Student: The target is the molybdopterin synthase sulfur carrier subunit from a Deltaproteobacteria bacterium, and the binder is a nanobody.

Target sequence: MGTNTSASPRKQFFPEAIRMRITLRYFAAVREKLRRSEEERDLPAGATVRTVWEMLVQEHPELSVMEKSMSFAVAQEYVDRDHPLQDNDELACIPPVSGGR

Starting nanobody: EVQLVESGGGQVETGGSLRLSCQASGSISSFLFIAWFRQRPGKEREFVATISTKYGSATYGSSVKGRFTISRDNAKSTVYLQMNSLKPEDTAVYYCYAFGLDEQSWGQGTQVTVSS

Predicted complex (target, then binder):
């Protein structure tokens, strides 16, 4: 049983023409802290990997402890935080496993 | 509520340059990024460029990459768009846009007209 999301104040974030739909995939400690393995997000065109990570940290401040050690992948290739996202991208958020930096 | 005001638009010949400015009425630090969008005649608003407010890193739409440069000056709460090698297809109203989790804002736009 999932908890219903409380209604947040409705805000228009961006026109449909600039909307992208991104699948976020969470691994290891990120999956554990967020209690889900994936989710979909609507983002405006121009969003990057950094945009997503900063959103997640703002929503879940406990993720900030991993900031310097996170890796990210799109289409099974590691990407840096400035990598631009495109509609229908899958972004993997991969923290280090034990023994990593 | 942060307000955005664009300036620097105008008319220029093909191959020319213009520099747009987007001034925020307050701190931009609460936003994740500031971006430029444009609306060409008869078309929907489309992405041009974005810059991270915290890190200053930039990303561009394919039609402007190599010709346009976005930059920011956090101390002045201002974002710029340097537009070089302008083409008639760049004729549009250019909008500044700020995106954050709890707040977003659009400017009212500035017209850029590129003549043949």
């Amino acid at each position: 049983m999932g908890t219903n999301t409380s209604a947040s104040p409705r805000k228009q974030f961006f026109p449909e023409a600039i909307r992208m739909r991104i699948t976020l995939r969470y691994f290891a400690a990120v999956r554990e802290k967020l209690r889900r393995s994936e989710e979909e997000r609507d983002l405006p065109a121009g969003a990057t990997v950094r945009t997503v990570w900063e959103m997640l940290v703002q929503e879940h401040p406990e993720l900030s402890v991993m900031e310097k050690s996170m890796s990210f992948a799109v289409a099974q290739e590691y990407v840096d935080r400035d990598h631009p996202l495109q509609d229908n991208d899958e972004l993997a958020c991969i923290p280090p496993v034990s023994g990593g930096r | 509520e942060v307000q955005l005001v664009e300036s620097g638009g105008g008319q220029v010949e093909t191959g020319g340059s213009l520099r747009l400015s987007c001034q925020a009425s307050g701190s931009i630090s609460s936003f994740l990024f500031i971006a430029w969008f444009r609306q060409r005649p008869g078309k929907e608003r489309e992405f041009v460029a974005t810059i991270s407010t915290k890190y200053g890193s930039a990303t561009y739409g394919s039609s402007v990459k190599g010709r346009f440069t976005i930059s920011r000056d956090n101390a002045k709460s201002t974002v710029y768009l340097q537009m070089n090698s302008l083409k008639p297809e760049d004729t549009a109203v250019y909008y500044c846009y700020a995106f954050g989790l709890d707040e977003q804002s659009w400017g009212q736009g500035t017209q850029v007209t590129v003549s043949s």

How does it sit on the target?

Tutor: The structures and outcomes here are all computed predictions, not measurements. Numbering is sequential along each chain, with no antibody scheme.

In CDR1, Leu32 lies against the target's helix at Glu54 and Met55, while Phe33 covers target Pro44, Ala47 and Thr51. CDR2 reaches target Arg50, Glu54, Glu67, Asp82 and Pro84. CDR3 spans target Phe14, Pro44 and the helix from Met55 to Glu59. The framework also takes part, resting on target loops around Ile18 and Ala45.

Student: Does mutating the binder's Phe99 to Trp strengthen its hold?

Tutor: Yes, predicted binding strengthens. In CDR3, Phe99 touches target Phe14 and Pro44. Trp keeps both, reaches Leu43 and Thr51, and hydrogen-bonds to Gln12, as the backbones of binder Gly100 and Leu101 now do too. The larger ring and its NH probably suit this partly polar patch, although binder Trp106 loses target Pro15. This mutant becomes the parent, the design that further mutations build on.

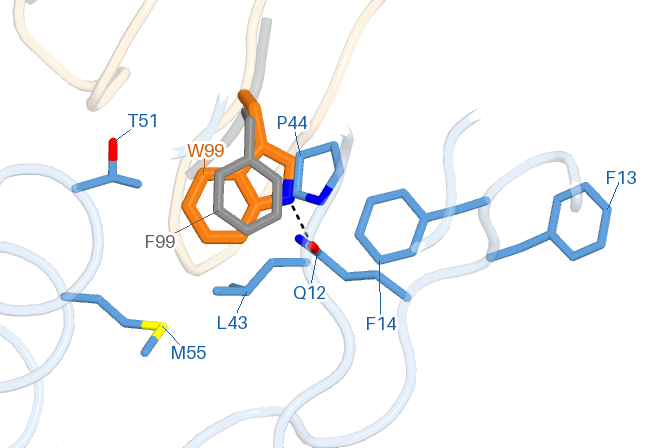
Binder Phe99 (gray) to Trp (orange), with target Gln12, Phe14, Leu43, Pro44 and Thr51 in blue. Each close-up shows one of several predicted models, with close polar atoms joined by dashes; only those that persist from model to model count as bonds in the text.

Student: With Tyr55 changed to Asp, would the binder hold on more firmly?

Tutor: No, less firmly, by prediction. This CDR2 tyrosine lies against target Arg50 and Glu54 and hydrogen-bonds to Glu67. Asp forms a salt bridge with Arg50, but brings negative charge near Glu54, and binder Trp99 loses its hydrogen bond. Repulsion and lost contacts may outweigh the bridge.

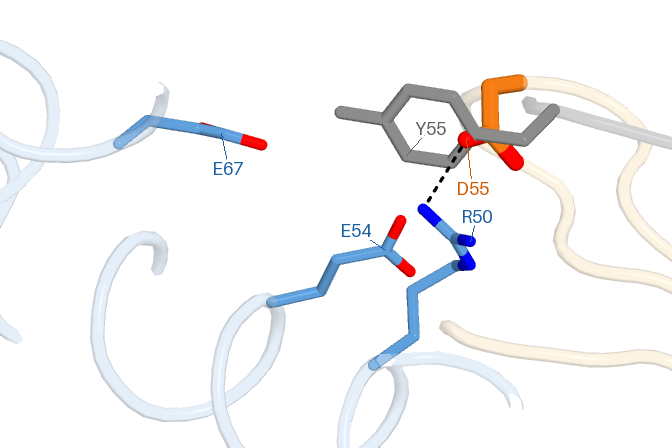
Binder Tyr55 to Asp, with target Arg50, Glu54 and Glu67.

Student: What is your best estimate for Tyr55 to Phe: does it strengthen, weaken or preserve binding?

Tutor: It weakens it greatly, by this estimate. Phe still touches target Glu54, but loses the Glu67 hydrogen bond and the Arg50 contact. Only the hydroxyl is removed, which suggests that a polar tip matters among these charged residues.

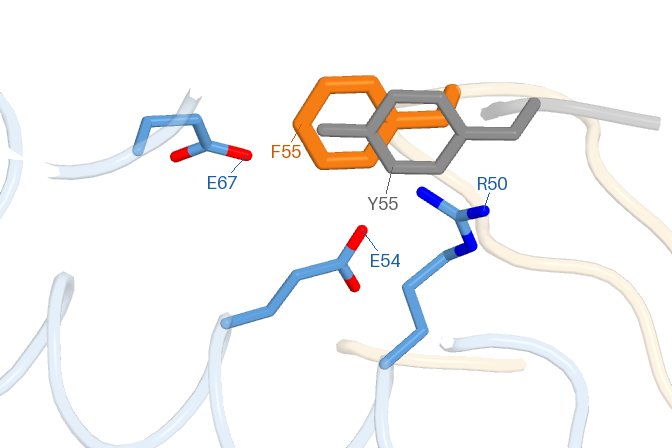
Binder Tyr55 to Phe, beside target Arg50, Glu54 and Glu67.

Student: Does Phe33 to Arg improve binding?

Tutor: No, predicted binding is far worse. The parent's ring covers target Pro44, Gly46, Ala47 and Thr51. The mutant cannot be placed reliably on the target, so its contacts are unknown, but burying a charge against that uncharged surface is probably costly.

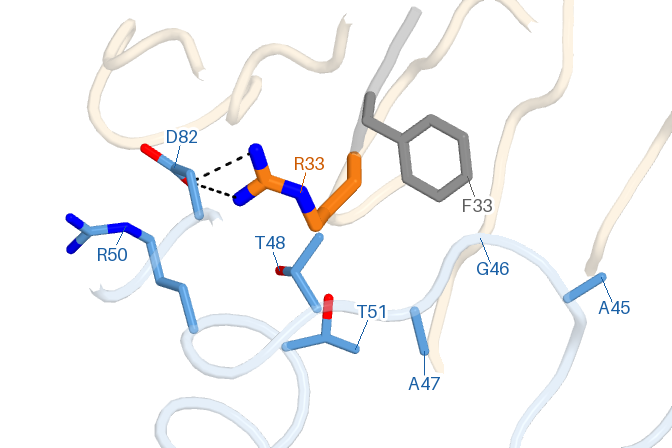
Binder Phe33 to Arg, near target Gly46, Ala47, Arg50 and Thr51.

Student: Does Leu32 to Val undermine what the parent does well?

Tutor: Yes, severely, in the prediction. Leu32 rests on target Met55, and with Val no trustworthy bound arrangement emerges. The shorter, beta-branched side chain may miss the helix or distort CDR1.

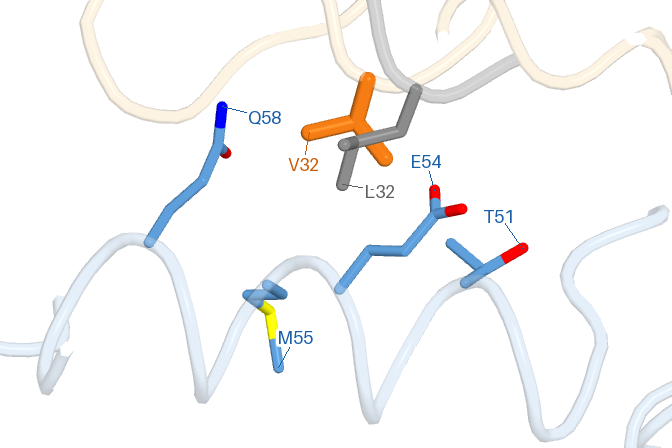
Binder Leu32 to Val, with target Glu54, Met55 and Gln58.

Student: Where would you sort Phe33 to Met: stronger binder, weaker binder or no change?

Tutor: Stronger binder, as computed, and it becomes the parent. Met keeps target Pro44 and Ala47 but gives up Gly46 and Thr51, while binder Thr59 loses a hydrogen bond to target Asp82's backbone. The contacts don't explain the gain; perhaps a flexible nonpolar chain fits more comfortably than a rigid ring.

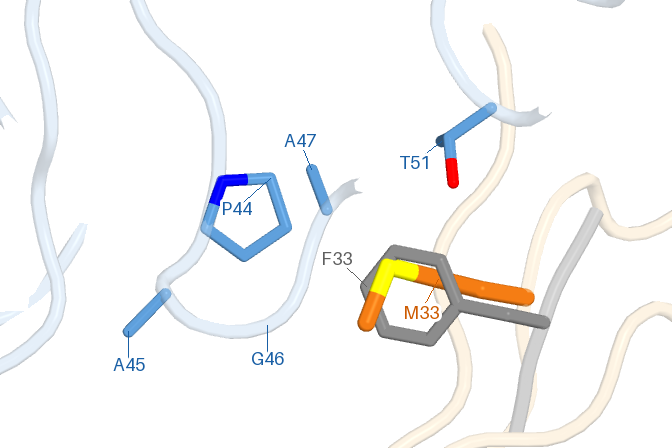
Binder Phe33 to Met, with target Pro44, Gly46, Ala47 and Thr51.

Student: Does Ser52 to Asp strengthen the binder's grip?

Tutor: No, predicted binding stays roughly where it was. Ser52, in CDR2, only grazes target Arg50 and Glu54. Asp settles against Arg50, but nearby Glu54 may offset any attraction. The parent keeps Ser.

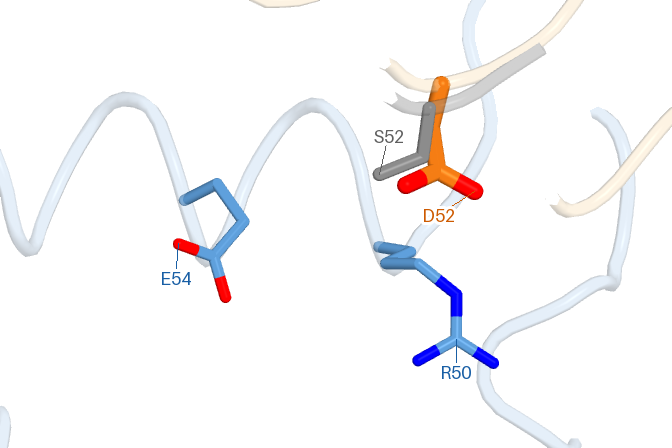
Binder Ser52 to Asp, with target Arg50 and Glu54.

Student: Would Ser57 to Trp give a firmer hold?

Tutor: No, a looser one is expected. In this parent, CDR2's Ser57 hydrogen-bonds to target Arg50. Trp merely leans on that arginine, and bulk seems a poor substitute for the small polar contact.

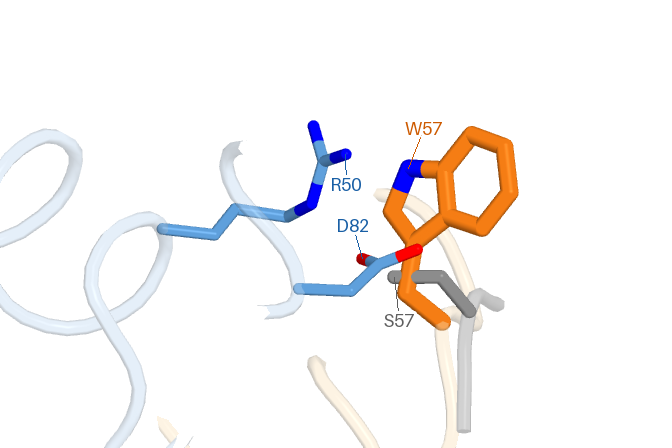
Binder Ser57 to Trp, with target Arg50 and Asp82.

Student: Would you estimate that Asp102 to Asn strengthens, weakens or preserves binding?

Tutor: It preserves it, by this estimate. Asp102, in CDR3, just brushes target Arg10 and Gln12, and Asn brushes only Gln12. The charge apparently contributes little at this edge of the interface, and Asp stays.

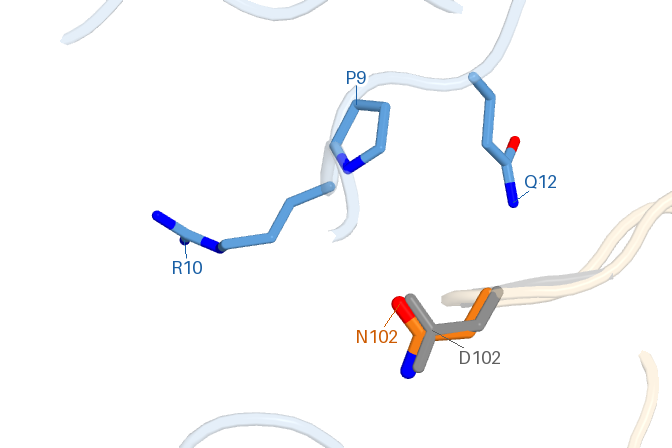
Binder Asp102 to Asn, near target Pro9, Arg10 and Gln12.

Student: Does Leu101 to Val improve binding?

Tutor: No, it's predicted to be roughly neutral. At this CDR3 position, both residues lie against target Met55, Gln58 and Glu59 and hydrogen-bond to Gln12 through their backbone. A slightly smaller hydrophobic side chain seems sufficient, though the parent retains Leu.

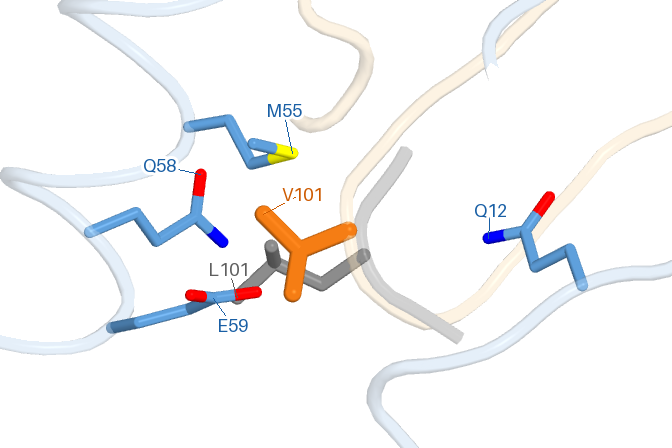
Binder Leu101 to Val, with target Gln12, Met55, Gln58 and Glu59.

Student: Does Asp102 to Tyr undermine the parent?

Tutor: No, it keeps pace in the prediction. Like Asn, Tyr makes only glancing contact with target Gln12. Even a large ring appears to find nothing useful to rest on here, so it isn't carried forward.

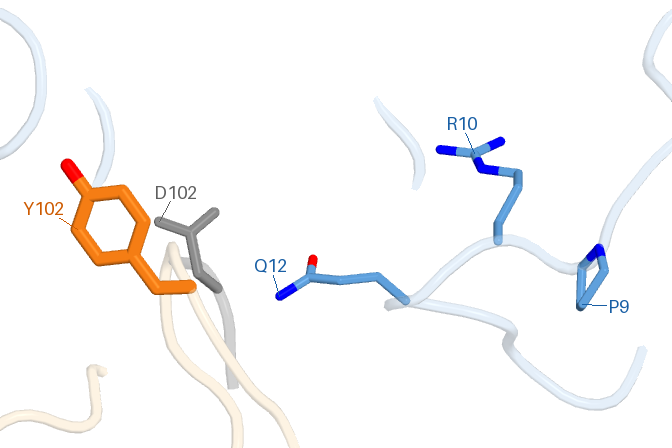
Binder Asp102 to Tyr, near target Pro9, Arg10 and Gln12.

Student: Which bin does changing Trp99 back to Phe belong in: stronger, weaker or unchanged?

Tutor: Weaker, as modelled. Phe retains target Leu43, Pro44 and Thr51 but loses Phe14 and Gln12, including the side-chain hydrogen bond. That supports the idea that Trp's breadth and its hydrogen-bond donor suit this site.

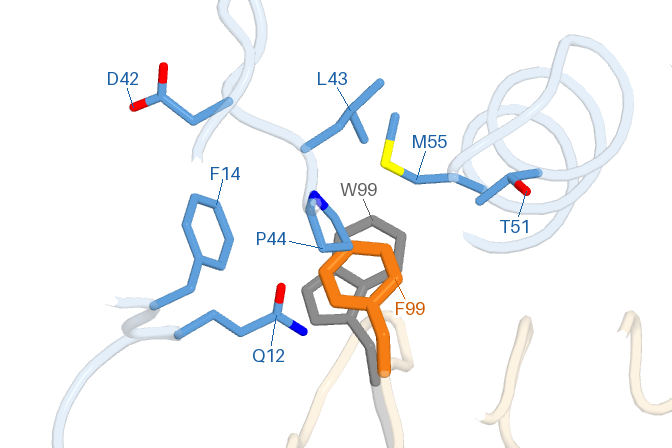
Binder Trp99 to Phe, with target Gln12, Phe14, Leu43, Pro44 and Thr51.

Student: Does Trp99 to His strengthen the hold on the target?

Tutor: No, predicted binding gets much weaker. Trp bridges from target Gln12 and Phe14 to Leu43, Pro44 and Thr51, whereas His yields no dependable model of the complex. His also has a ring NH, but is smaller and more polar, so a donor alone is probably insufficient.

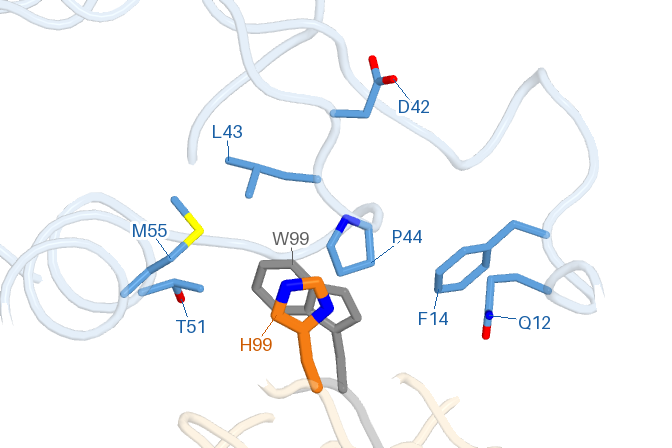
Binder Trp99 to His, with target Gln12, Phe14, Leu43, Pro44 and Thr51.

Student: If we take Gly100 to Ser, would the binder hold more firmly?

Tutor: Yes, more firmly, by prediction, and this mutant becomes the parent. Both residues make the same backbone hydrogen bond to target Gln12, so the differences lie elsewhere. Binder Met33 gains target Gly46, binder Tyr97 gains target Ile18, and binder Thr59 recovers its bond to target Asp82's backbone. Binder Trp99 stops resting against Gln12 but still hydrogen-bonds to it. Ser is less flexible than Gly and may steady CDR3, subtly reseating the nanobody.

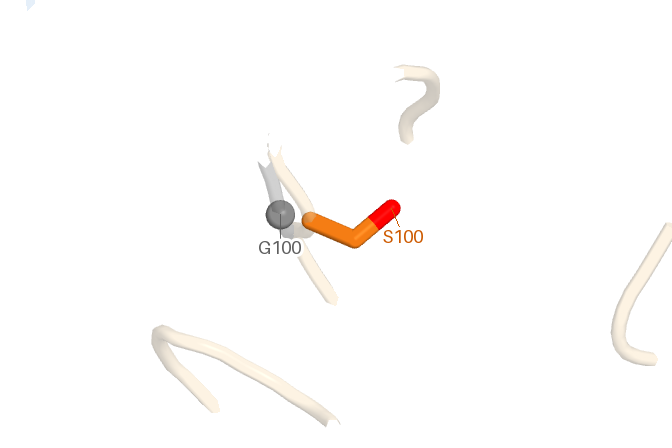
Binder Gly100 to Ser, with no target residue near enough to be drawn.

Student: What's your estimate for Leu101 to Ala: is binding strengthened, weakened or preserved?

Tutor: Weakened, by this estimate. Ala keeps the backbone bond to target Gln12 and touches Met55, but loses Gln58 and Glu59, probably for lack of reach. The contacts that arrived with Ser100 also disappear, although binder Tyr55 and Ser57 pick up others.

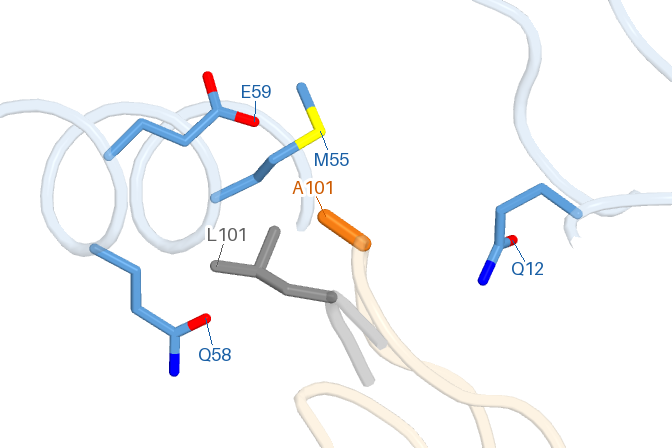
Binder Leu101 to Ala, with target Gln12, Met55, Gln58 and Glu59.

Student: Does Met33 to Ser improve binding?

Tutor: No, it makes computed binding far worse. Met covers target Pro44, Gly46 and Ala47, while Ser makes no lasting contact. It is probably too short and polar for that patch, and new contacts from binder Leu101 and Trp106 don't compensate.

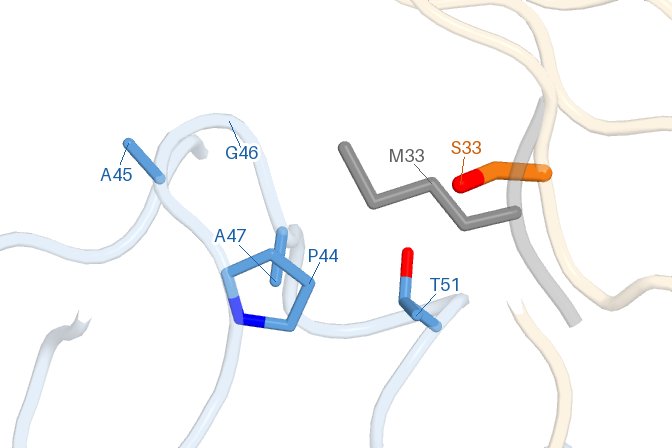
Binder Met33 to Ser, with target Pro44, Gly46 and Ala47.

Student: Does Met33 to Leu undermine the parent's hold?

Tutor: Yes, it's predicted to, though less than Ser does. Leu keeps target Gly46 and Ala47 but misses Pro44, which both Met and Phe reach. Shape and reach therefore seem to matter alongside hydrophobicity.

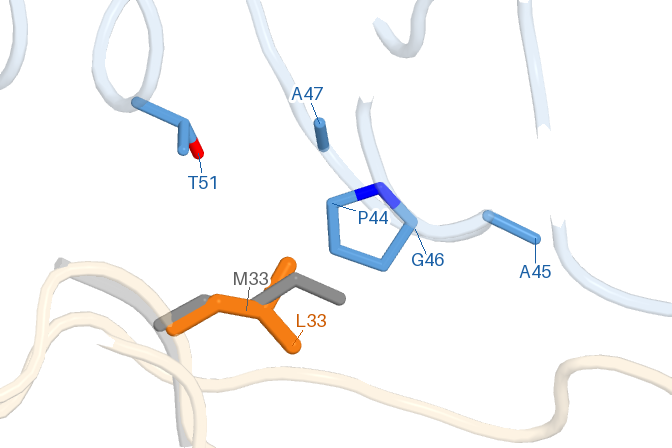
Binder Met33 to Leu, with target Pro44, Gly46 and Ala47.

Student: How would you sort Leu101 to Ser: stronger, weaker or no change?

Tutor: A weaker binder, as modelled. Like Ala, Ser keeps the backbone bond to target Gln12, trades Gln58 and Glu59 for Met55, and forfeits the contacts gained with Ser100. Its hydroxyl apparently cannot replace a larger nonpolar side chain against the helix.

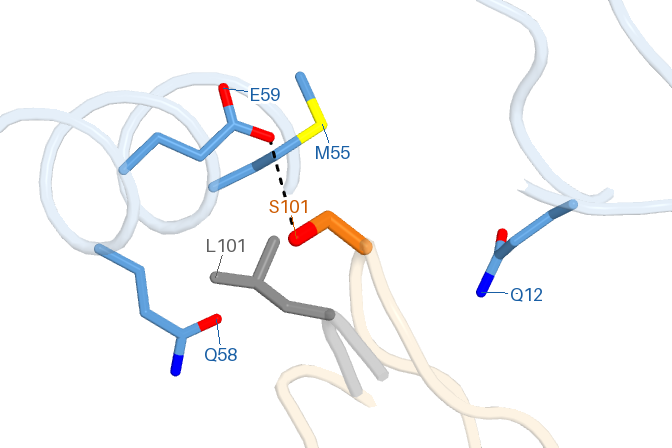
Binder Leu101 to Ser, with target Gln12, Met55, Gln58 and Glu59.

Student: Does Thr59 to Lys strengthen binding?

Tutor: No, predicted binding gets far weaker. In CDR2, Thr59 nestles against target Thr48 and Pro84 and hydrogen-bonds to Asp82's backbone. Lys loses these interactions and simply touches Asp82, with no salt bridge despite the opposite charges. A compact fit seems more valuable here than charge, so Thr stays.

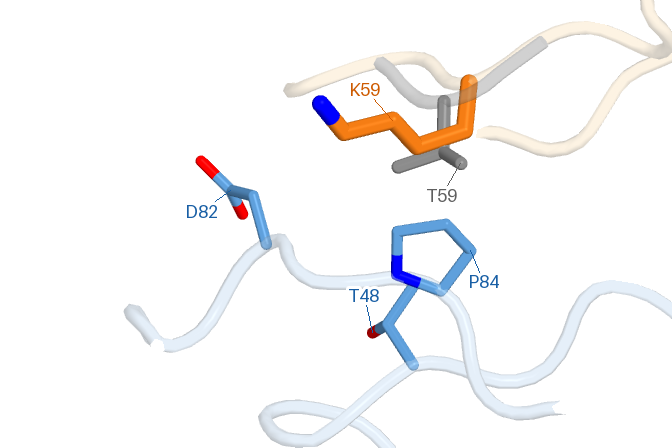
Binder Thr59 to Lys, with target Thr48, Asp82 and Pro84.

Student: Which design comes out best overall?

Tutor: The one combining Phe33 to Met, Phe99 to Trp and Gly100 to Ser. It is predicted to bind far better than the starting nanobody, and its interface is modelled with confidence.

Final nanobody: EVQLVESGGGQVETGGSLRLSCQASGSISSFLMIAWFRQRPGKEREFVATISTKYGSATYGSSVKGRFTISRDNAKSTVYLQMNSLKPEDTAVYYCYAWSLDEQSWGQGTQVTVSS

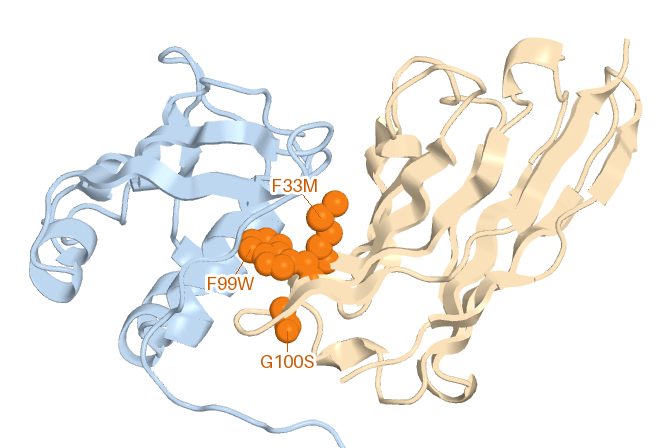
The whole final complex, with the target pale blue, the binder pale orange and the side chains that differ from the start as orange spheres.

Student: So what does this target want from a binder?

Tutor: The predictions favor well-fitted nonpolar coverage around target Pro44, bordered by hydrogen bonds. At binder position 99 that means Trp, which offers a broad ring and a bond to target Gln12. At 33 they prefer flexible Met over Phe or Leu. Ser does better than Gly at 100, perhaps by steadying the loop.

Against the target's helix, they favor Leu at binder position 32, Leu or Val at 101, and Tyr with its hydroxyl at 55. Near target Asp82, they favor the binder's small hydrogen-bonding residues, Ser57 and Thr59. Binder positions 52 and 102 tolerate the mutations tried without benefiting.

The predictions argue against shrinking binder positions 32 or 99, cutting 101 down to Ala or Ser, placing Arg or Ser at 33, replacing Tyr55 with Phe or Asp, and putting bulky or long side chains at 57 and 59. An opposite charge nearby is not enough to justify a mutation that sacrifices close fit and existing hydrogen bonds.